User: How does this starting nanobody sit on its target, the phosphocarrier protein HPr from Pirellulales?

Target: MSSPAAQRVVVISDKDPLGLHIRPAEQFVRLAMKFPCEIEVVRESVRADGKSIMHMLTLGAEPGAQLRLEARGEEAEQALDALARFIENGFVLDQTEGQPPADAGGG

Starting nanobody: QVQLVESGGGLVRTGGSLRLSCAASGSISNFLVFKWYRQAPGLQREWIATIISRGLPHYASSVEGRFTGSRENEETVYLYLNNLEPEDTAVYYCEVFDLDSLEDYWGQGTQVTVSS

A model of the two together, with the target as the first chain:
């Protein structure tokens, strides 16, 4: 039985001037740990375990850096949706200012 | 401290519907991942739904197609329970992970009872 696989390319927002530094890296890892799938983050030639704070800190990802998020296993798509949004929104998951209502439409 | 309050439980007949809510109170929070669990008497707590802001929800197979999760805002999540059956009888709990505090919070639960 094959495991679901997903990937997403994201760019680190310039809203956080330090990029994927200690705080956002910790938030990323803790968020990733809420999902059962394997998660890896790739910057250029460096691969990091998305559930390891030490690996994530070694990426040295600055604002504007392009990352590839890879997930394999249960909830892979959901995990990448959450993580990509976290990164692209400058390490903020829910933004209510100037946005449409939070739910995803008709229901 | 963040507190979660589930509500909307009650007594309903087989085939009926309920809407559960989970509301967070406290400081401004960065909630992304809400999960619903249930626990029937004498059984272990069972995961039933994961709801992500603007993401695709994910459900346990036992409730898929009958239960629908949605998010109203940063602090409130709903779970619509449709076509209820007696085996859905349980205390329903929500859990939220707060990205700012890096803590998991649990509610006290809301009772759902489905009569035949």
């Amino acid at each position: 039985m094959s495991s679901p696989a997903a990937q997403r390319v994201v760019v680190i927002s310039d809203k956080d001037p330090l990029g994927l530094h200690i705080r956002p890296a910790e938030q990323f890892v803790r968020l990733a740990m809420k999902f059962p799938c394997e998660i890896e983050v790739v910057r250029e030639s460096v691969r990091a375990d998305g559930k390891s704070i030490m690996h994530m800190l070694t990426l040295g990802a600055e604002p504007g850096a392009q990352l590839r998020l890879e997930a394999r296993g249960e909830e892979a798509e959901q995990a990448l949706d959450a993580l990509a949004r976290f990164i692209e929104n400058g390490f903020v998951l829910d933004q209510t200012e100037g946005q449409p209502p939070a739910d995803a439409g008709g229901g | 401290q963040v507190q979660l309050v589930e509500s909307g439980g009650g007594l309903v007949r087989t085939g009926g519907s309920l809407r559960l809510s989970c509301a967070a109170s406290g400081s401004i929070s960065n909630f992304l991942v809400f999960k619903w669990y249930r626990q029937a008497p004498g059984l272990q707590r069972e995961w039933i739904a994961t709801i992500i802001s603007r993401g695709l929800p994910h459900y346990a197979s036992s409730v898929e197609g009958r239960f629908t999760g949605s998010r109203e805002n940063e602090e409130t999540v709903y779970l619509y329970l449709n076509n209820l059956e007696p085996e859905d009888t349980a205390v329903y709990y929500c859990e939220v992970f707060d990205l700012d505090s890096l803590e998991d919070y649990w509610g006290q639960g809301t009772q759902v009872t489905v009569s035949s």

Advisor: All structures and binding effects here are computed, not observed. Numbering runs sequentially along each chain, without an antibody scheme, and mutations always refer to the binder.

CDR3 lies along the target helix bearing Gln27, Arg30 and Lys34, using binder Phe97, Leu99 and Leu102 for packing and Glu95 and Asp104 for salt bridges. CDR2 meets another helix around target Gln78 and Arg85, while CDR1 reaches the target's loop residues Phe35 and Leu93.

User: Consider p.Ser53Gln with p.Gly55Ser. Do they raise, lower or preserve binding?

Advisor: They are predicted to preserve it. In CDR2, Gln53 keeps the backbone hydrogen bond to target Arg85 but loses serine's bond to target Asp94, while Ser55 gains one to target Asp81. The changes may cancel. The starting design remains the running best.

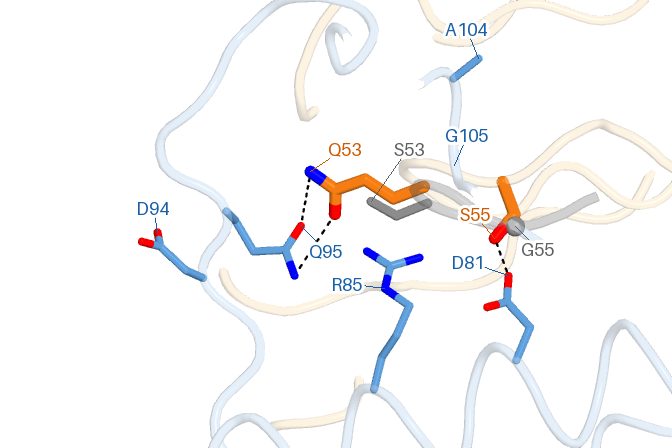
Mutations p.Ser53Gln and p.Gly55Ser near target Asp81, Arg85 and Asp94, with old side chains gray, new ones orange and target residues blue. Throughout, dashed lines are the polar contacts of just the one model drawn; a bond that most other predictions lack is treated as absent in the text.

User: What would you expect from p.Arg54Thr with p.Phe97Ser?

Advisor: Expect far weaker binding; the variant has no reliable placement. Threonine removes a positive charge beside target Arg85, but serine gives up the ring lying against target Arg30 and Lys34. Lost packing may outweigh any relief, though the effects can't be separated.

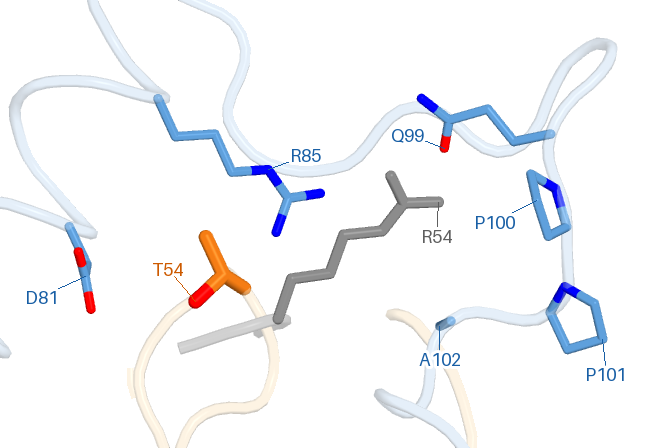
Mutation p.Arg54Thr, laid onto the earlier pose, near target Asp81 and Arg85.

User: How would p.Leu56Phe with p.Phe97Met change the interaction?

Advisor: It would weaken greatly, by prediction, with no dependable pose. Binder Leu56 only grazes target Gln78 and Asp81. Methionine at 97 stays hydrophobic but lacks a flat face for target Arg30 and Lys34. Either mutation could be responsible.

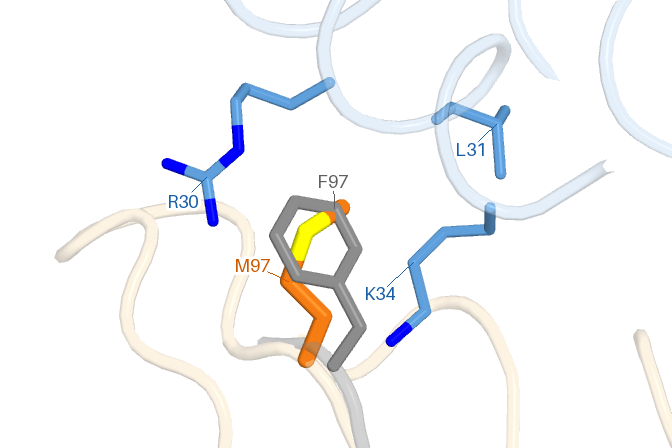
Mutation p.Phe97Met beside target Arg30, Leu31 and Lys34.

User: Should I expect p.Val33Tyr with p.Asp104Asn to leave binding intact?

Advisor: No, expect it to be much worse, with the placement uncertain. Tyrosine may be too bulky where binder Val33 meets target Phe35, and neutral asparagine cannot keep the salt bridge to target Lys34.

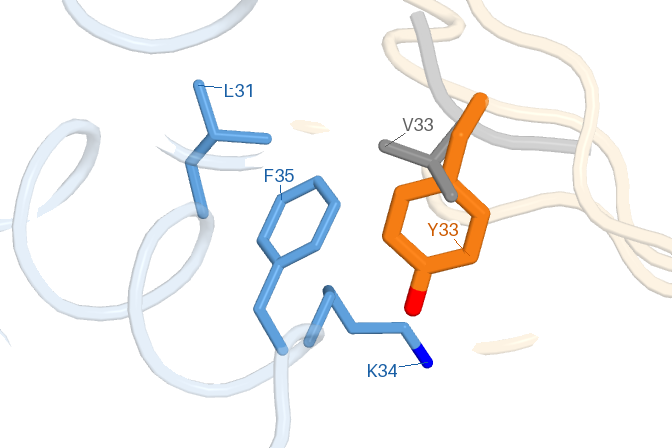
Mutation p.Val33Tyr, laid onto the earlier pose, near target Leu31, Lys34 and Phe35.

User: What happens if we go with p.Ile52Asp and p.Arg54Lys?

Advisor: Predicted binding gets far weaker, and no convincing complex emerges. Binder Ile52 rests against target Gln78 and Ala82, so aspartate would put a charge on a packing surface near acidic target Asp81. Lysine keeps the like charge beside target Arg85. Aspartate seems the likelier problem, but it isn't tried alone.

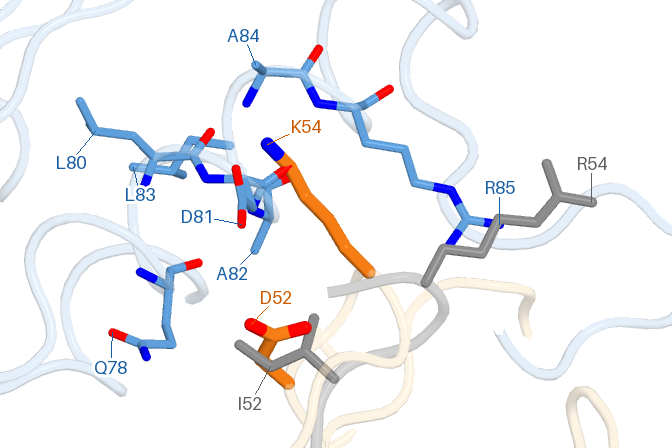
Mutations p.Ile52Asp and p.Arg54Lys, laid onto the earlier pose, near target Gln78, Asp81, Ala82 and Arg85.

User: Consider p.His58Arg with p.Leu99Met. Is binding raised, lowered or preserved?

Advisor: Sharply lowered in the prediction, with no trustworthy pose. Binder His58 touches target Glu75 and Gln78, and Leu99 nestles among target Gln27, Phe86 and Leu93. Longer, more flexible side chains may fit these sites poorly, even though arginine's charge looks suitable.

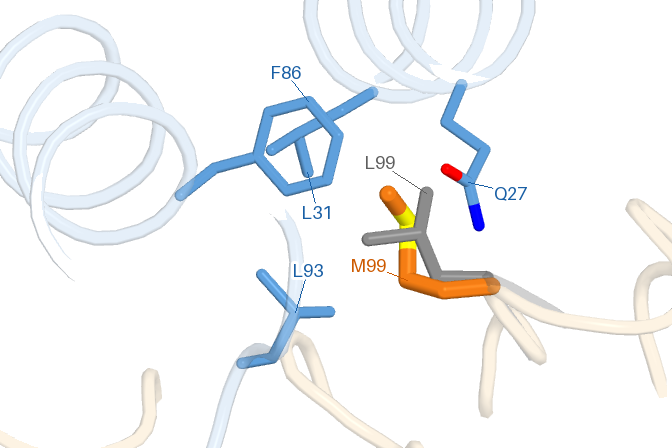
Mutation p.Leu99Met among target Gln27, Leu31, Phe86 and Leu93.

User: What would you expect from p.Phe31Tyr with p.Leu102Tyr?

Advisor: Much weaker binding is likely, as the binder cannot be placed with confidence. Its Phe31 only brushes target Asp94, whereas Leu102 sits against target Glu26, Gln27 and Arg30, with a backbone hydrogen bond to Arg30. A ring might crowd that spot, though neither mutation is isolated.

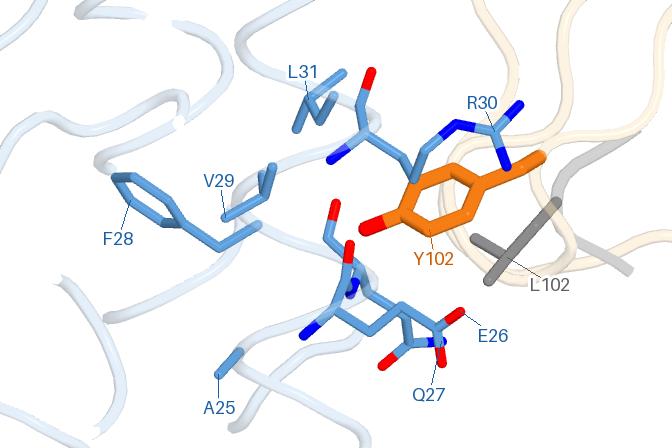
Mutation p.Leu102Tyr, laid onto the earlier pose, near target Glu26, Gln27 and Arg30.

User: How would p.His58Tyr change the interaction?

Advisor: It is predicted to strengthen it. Where histidine meets target Glu75 and Gln78, tyrosine lies along Glu77, Gln78 and Asp81 and hydrogen-bonds to Asp81. A larger ring with a hydroxyl donor seems to suit this acidic surface. The pose also shifts, bringing binder Phe31 against target Leu93 and binder Leu99 against target Leu31. This becomes the running best.

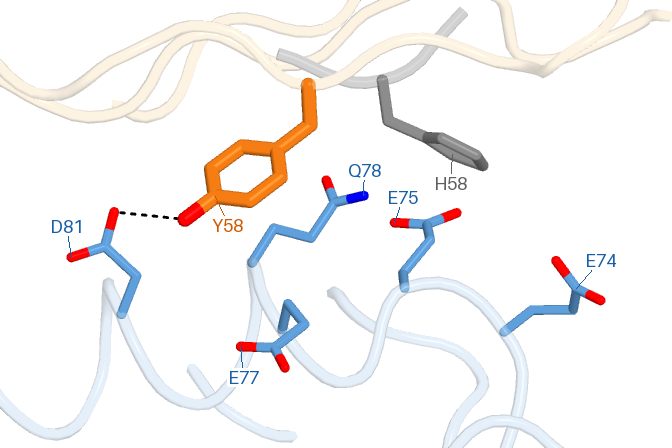
Mutation p.His58Tyr beside target Glu75, Glu77, Gln78 and Asp81.

User: Should I expect p.Leu99Phe with p.Leu102Trp to change binding?

Advisor: Yes, greatly for the worse, by prediction, and the pose becomes unreliable. Binder Leu99 now contacts target Gln27, Leu31, Phe86 and Leu93, and both leucines make backbone hydrogen bonds to the target. Extra bulk at either could push CDR3 off the helix.

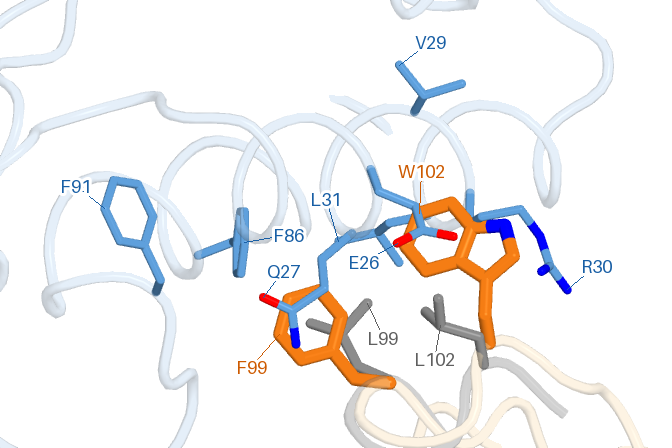
Mutations p.Leu99Phe and p.Leu102Trp, laid onto the earlier pose, near target Gln27, Arg30, Leu31 and Phe86.

User: What happens with p.Thr50Arg?

Advisor: Modelled binding gets far weaker, without a credible pose. In CDR2, Thr50 both touches and hydrogen-bonds to target Gln78. Arginine probably needs more room than this close contact allows, despite the acidic target Glu75 nearby.

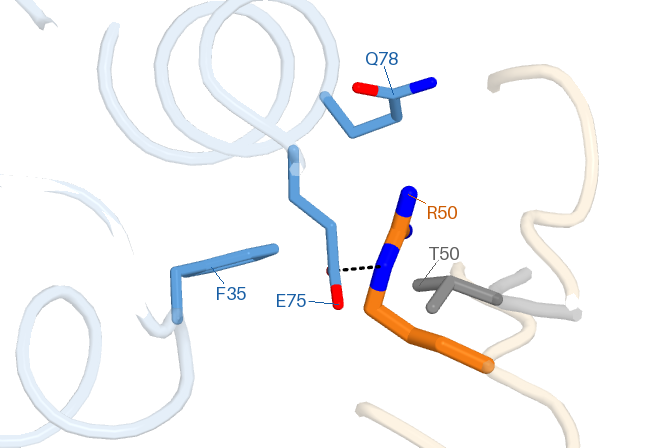
Mutation p.Thr50Arg near target Phe35, Glu75 and Gln78.

User: Consider p.Glu95Asp with p.Leu102Phe. Do they raise, lower or preserve binding?

Advisor: They lower predicted binding greatly, leaving the placement unresolved. Shortening binder Glu95 may break its salt bridge to target Lys34, and phenylalanine again puts a ring against target Glu26, Gln27 and Arg30. Each aromatic tried at 102 fares badly, but always alongside another mutation.

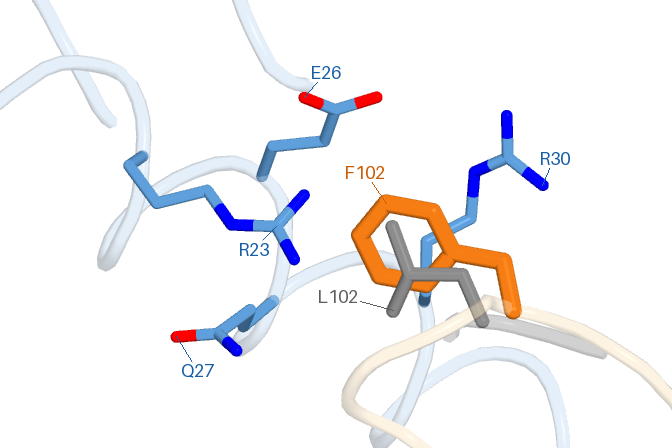
Mutation p.Leu102Phe near target Glu26, Gln27 and Arg30.

User: What would you expect from p.Asp104Glu?

Advisor: Expect far weaker binding, with no secure pose. Glutamate keeps the charge that pairs binder Asp104 with target Lys34 and adds just one methylene. That suggests geometry matters here, perhaps for the shape of CDR3, though the contacts don't explain so large a drop.

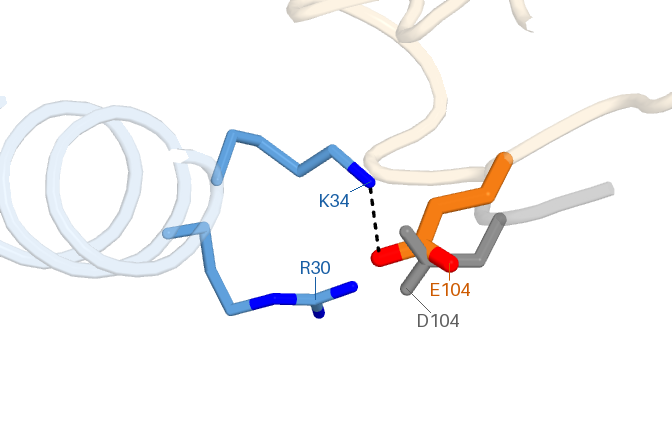
Mutation p.Asp104Glu near target Arg30 and Lys34.

User: How would p.Asp100Asn change the interaction?

Advisor: It would strengthen it, the prediction says. Both residues make the same backbone hydrogen bond to target Arg23. Elsewhere, binder Ile52 gains contact with target Asp81, while binder Phe31 loses target Leu93. These contacts don't clearly explain why a neutral amide does better near an arginine. Asn100 joins Tyr58 in the running best.

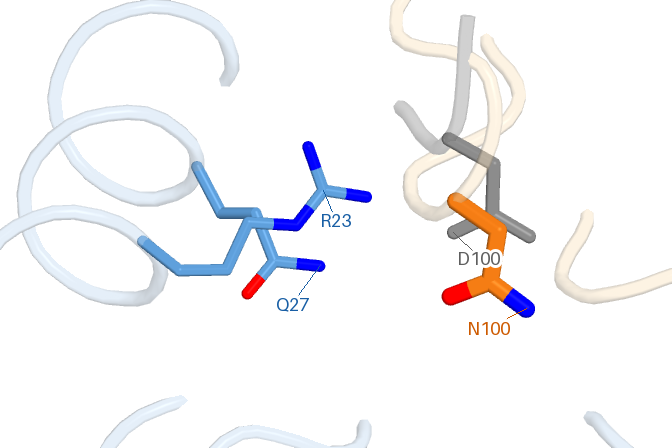
Mutation p.Asp100Asn near target Arg23 and Gln27.

User: Should I expect p.Phe97Asp to leave binding intact?

Advisor: No, expect a large loss and no dependable placement. Binder Phe97 covers target Arg30, Leu31 and Lys34. Aspartate might seem to complement the basic residues, but their long carbon chains and the leucine apparently favor a broad nonpolar face. The earlier serine and methionine variants fit that reading.

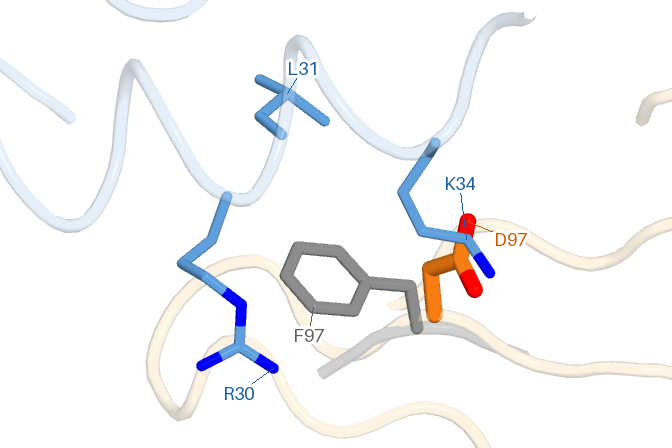
Mutation p.Phe97Asp, laid onto the earlier pose, near target Arg30, Leu31 and Lys34.

User: What happens if we go with p.Glu95Tyr?

Advisor: Nothing much; predicted binding is roughly unchanged. The salt bridge to target Lys34 gives way to a glancing touch, the pose shifts, and binder Asp104 loses packing against that lysine. So the Glu95 bridge looks dispensable, which casts more suspicion on Phe102 in the earlier pair. The running best keeps Glu95.

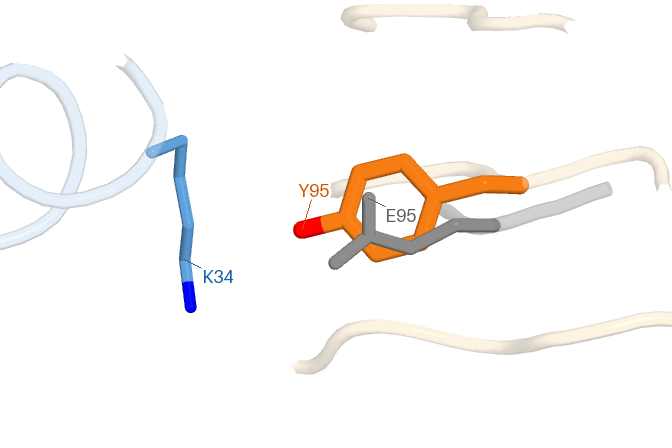
Mutation p.Glu95Tyr beside target Lys34.

User: Consider p.Ile52Ser with p.Leu99Ile. Is binding raised, lowered or preserved?

Advisor: Greatly lowered, by prediction, with no settled pose. Serine offers less surface to target Gln78, Asp81 and Ala82. Isoleucine branches closer to the backbone than leucine and may fit poorly against target Gln27, Leu31 and Phe86. Either could account for it.

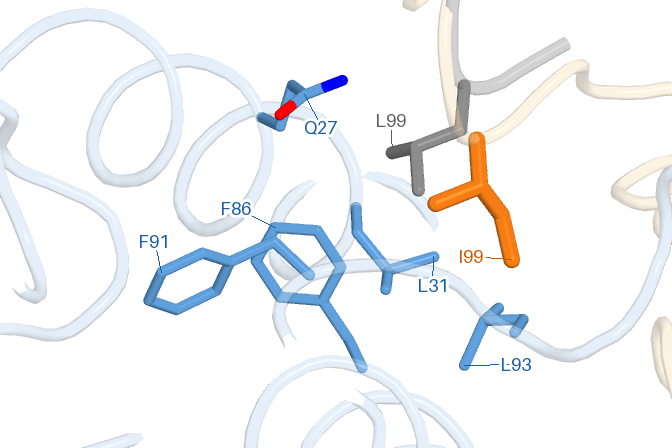
Mutation p.Leu99Ile, laid onto the earlier pose, near target Gln27, Leu31 and Phe86.

User: What would you expect from p.Val33Leu with p.Leu56Gln?

Advisor: Expect stronger binding. Binder Leu33 keeps valine's contact with target Phe35 and also reaches Lys34, while position 56 has no steady contact before or after. Nearby, binder Asn30 gains a backbone-to-backbone hydrogen bond with target Leu93 and packs against Asp94, and binder Phe31 meets target Val92. Binder Asp104 loses packing against target Lys34.

Leucine may add reach without tyrosine's bulk, but the credit belongs to the pair. Both enter the running best.

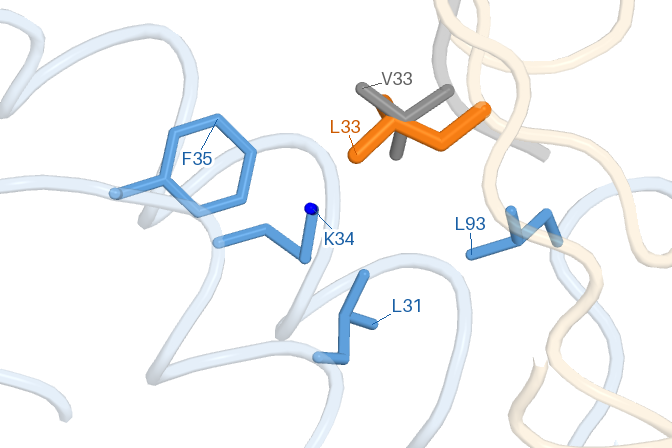
Mutation p.Val33Leu near target Leu31, Lys34, Phe35 and Leu93.

User: How would p.Asn30Ser change the interaction?

Advisor: It is predicted to weaken it. Binder Asn30 lies against target Val92 and Asp94, whereas serine only skims Val92 and loses the backbone bond to target Leu93. Binder Lys35 also loses contact with target Phe35. Asparagine's side chain probably helps hold CDR1 where the backbones can pair.

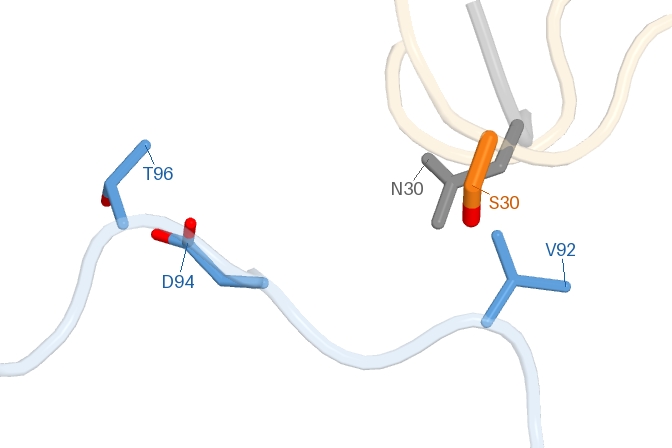
Mutation p.Asn30Ser near target Val92, Asp94 and Thr96.

User: Should I expect p.Asn100Asp to leave binding intact, or change it?

Advisor: Expect a change for the worse. Restored aspartate loses the backbone hydrogen bond to target Arg23 and only grazes target Gln27, while binder Lys35 slips from target Phe35. Asparagine is thus favored in both directions, although aspartate makes that bond in the earlier designs.

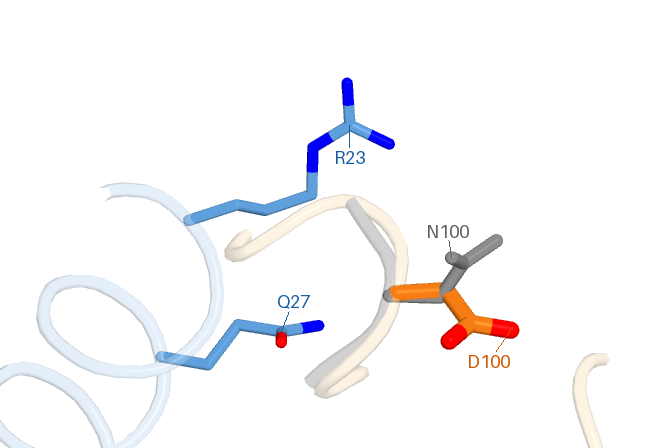
Mutation p.Asn100Asp near target Arg23 and Gln27.

User: Which design is best overall?

Advisor: The one carrying p.Val33Leu, p.Leu56Gln, p.His58Tyr and p.Asp100Asn. Its predicted binding is far better than the start's, and its interface is confidently modelled.

Final nanobody: QVQLVESGGGLVRTGGSLRLSCAASGSISNFLLFKWYRQAPGLQREWIATIISRGQPYYASSVEGRFTGSRENEETVYLYLNNLEPEDTAVYYCEVFDLNSLEDYWGQGTQVTVSS

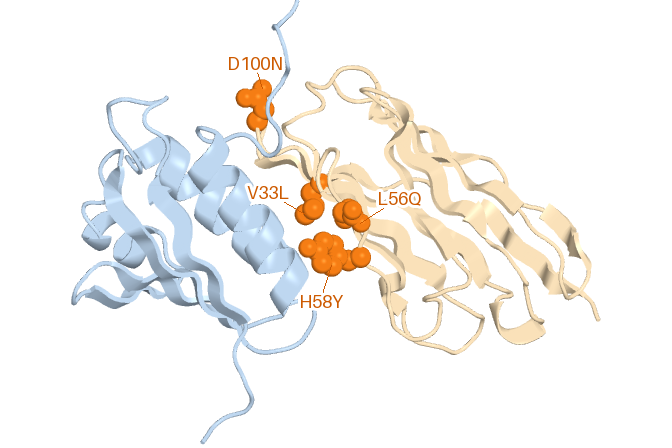
The final complex, with the target pale blue, the binder pale orange and side chains that differ from the start as orange spheres.

User: So what does this target want from a binder?

Advisor: Along the target helix from Arg23 to Lys34, the predictions favor a CDR3 with aromatic Phe97, neutral Asn100 and short, acidic Asp104. They also favor leucines at 99 and 102, though that evidence comes from paired mutations. Binder Glu95 appears more negotiable.

Around target Gln78 and Asp81, they favor small, polar Thr50, hydrophobic Ile52 and a Tyr58 that both packs and donates a hydrogen bond. In CDR1, they favor Asn30 against the target's Val92 to Asp94 loop and, less certainly, aliphatic Leu33 against target Lys34 and Phe35.

They disfavor charge bought at the cost of fit, as with arginine at 50 or aspartate at 97, and a longer acid at 104. Rings at 99 or 102 and small polar residues at 52 also look risky.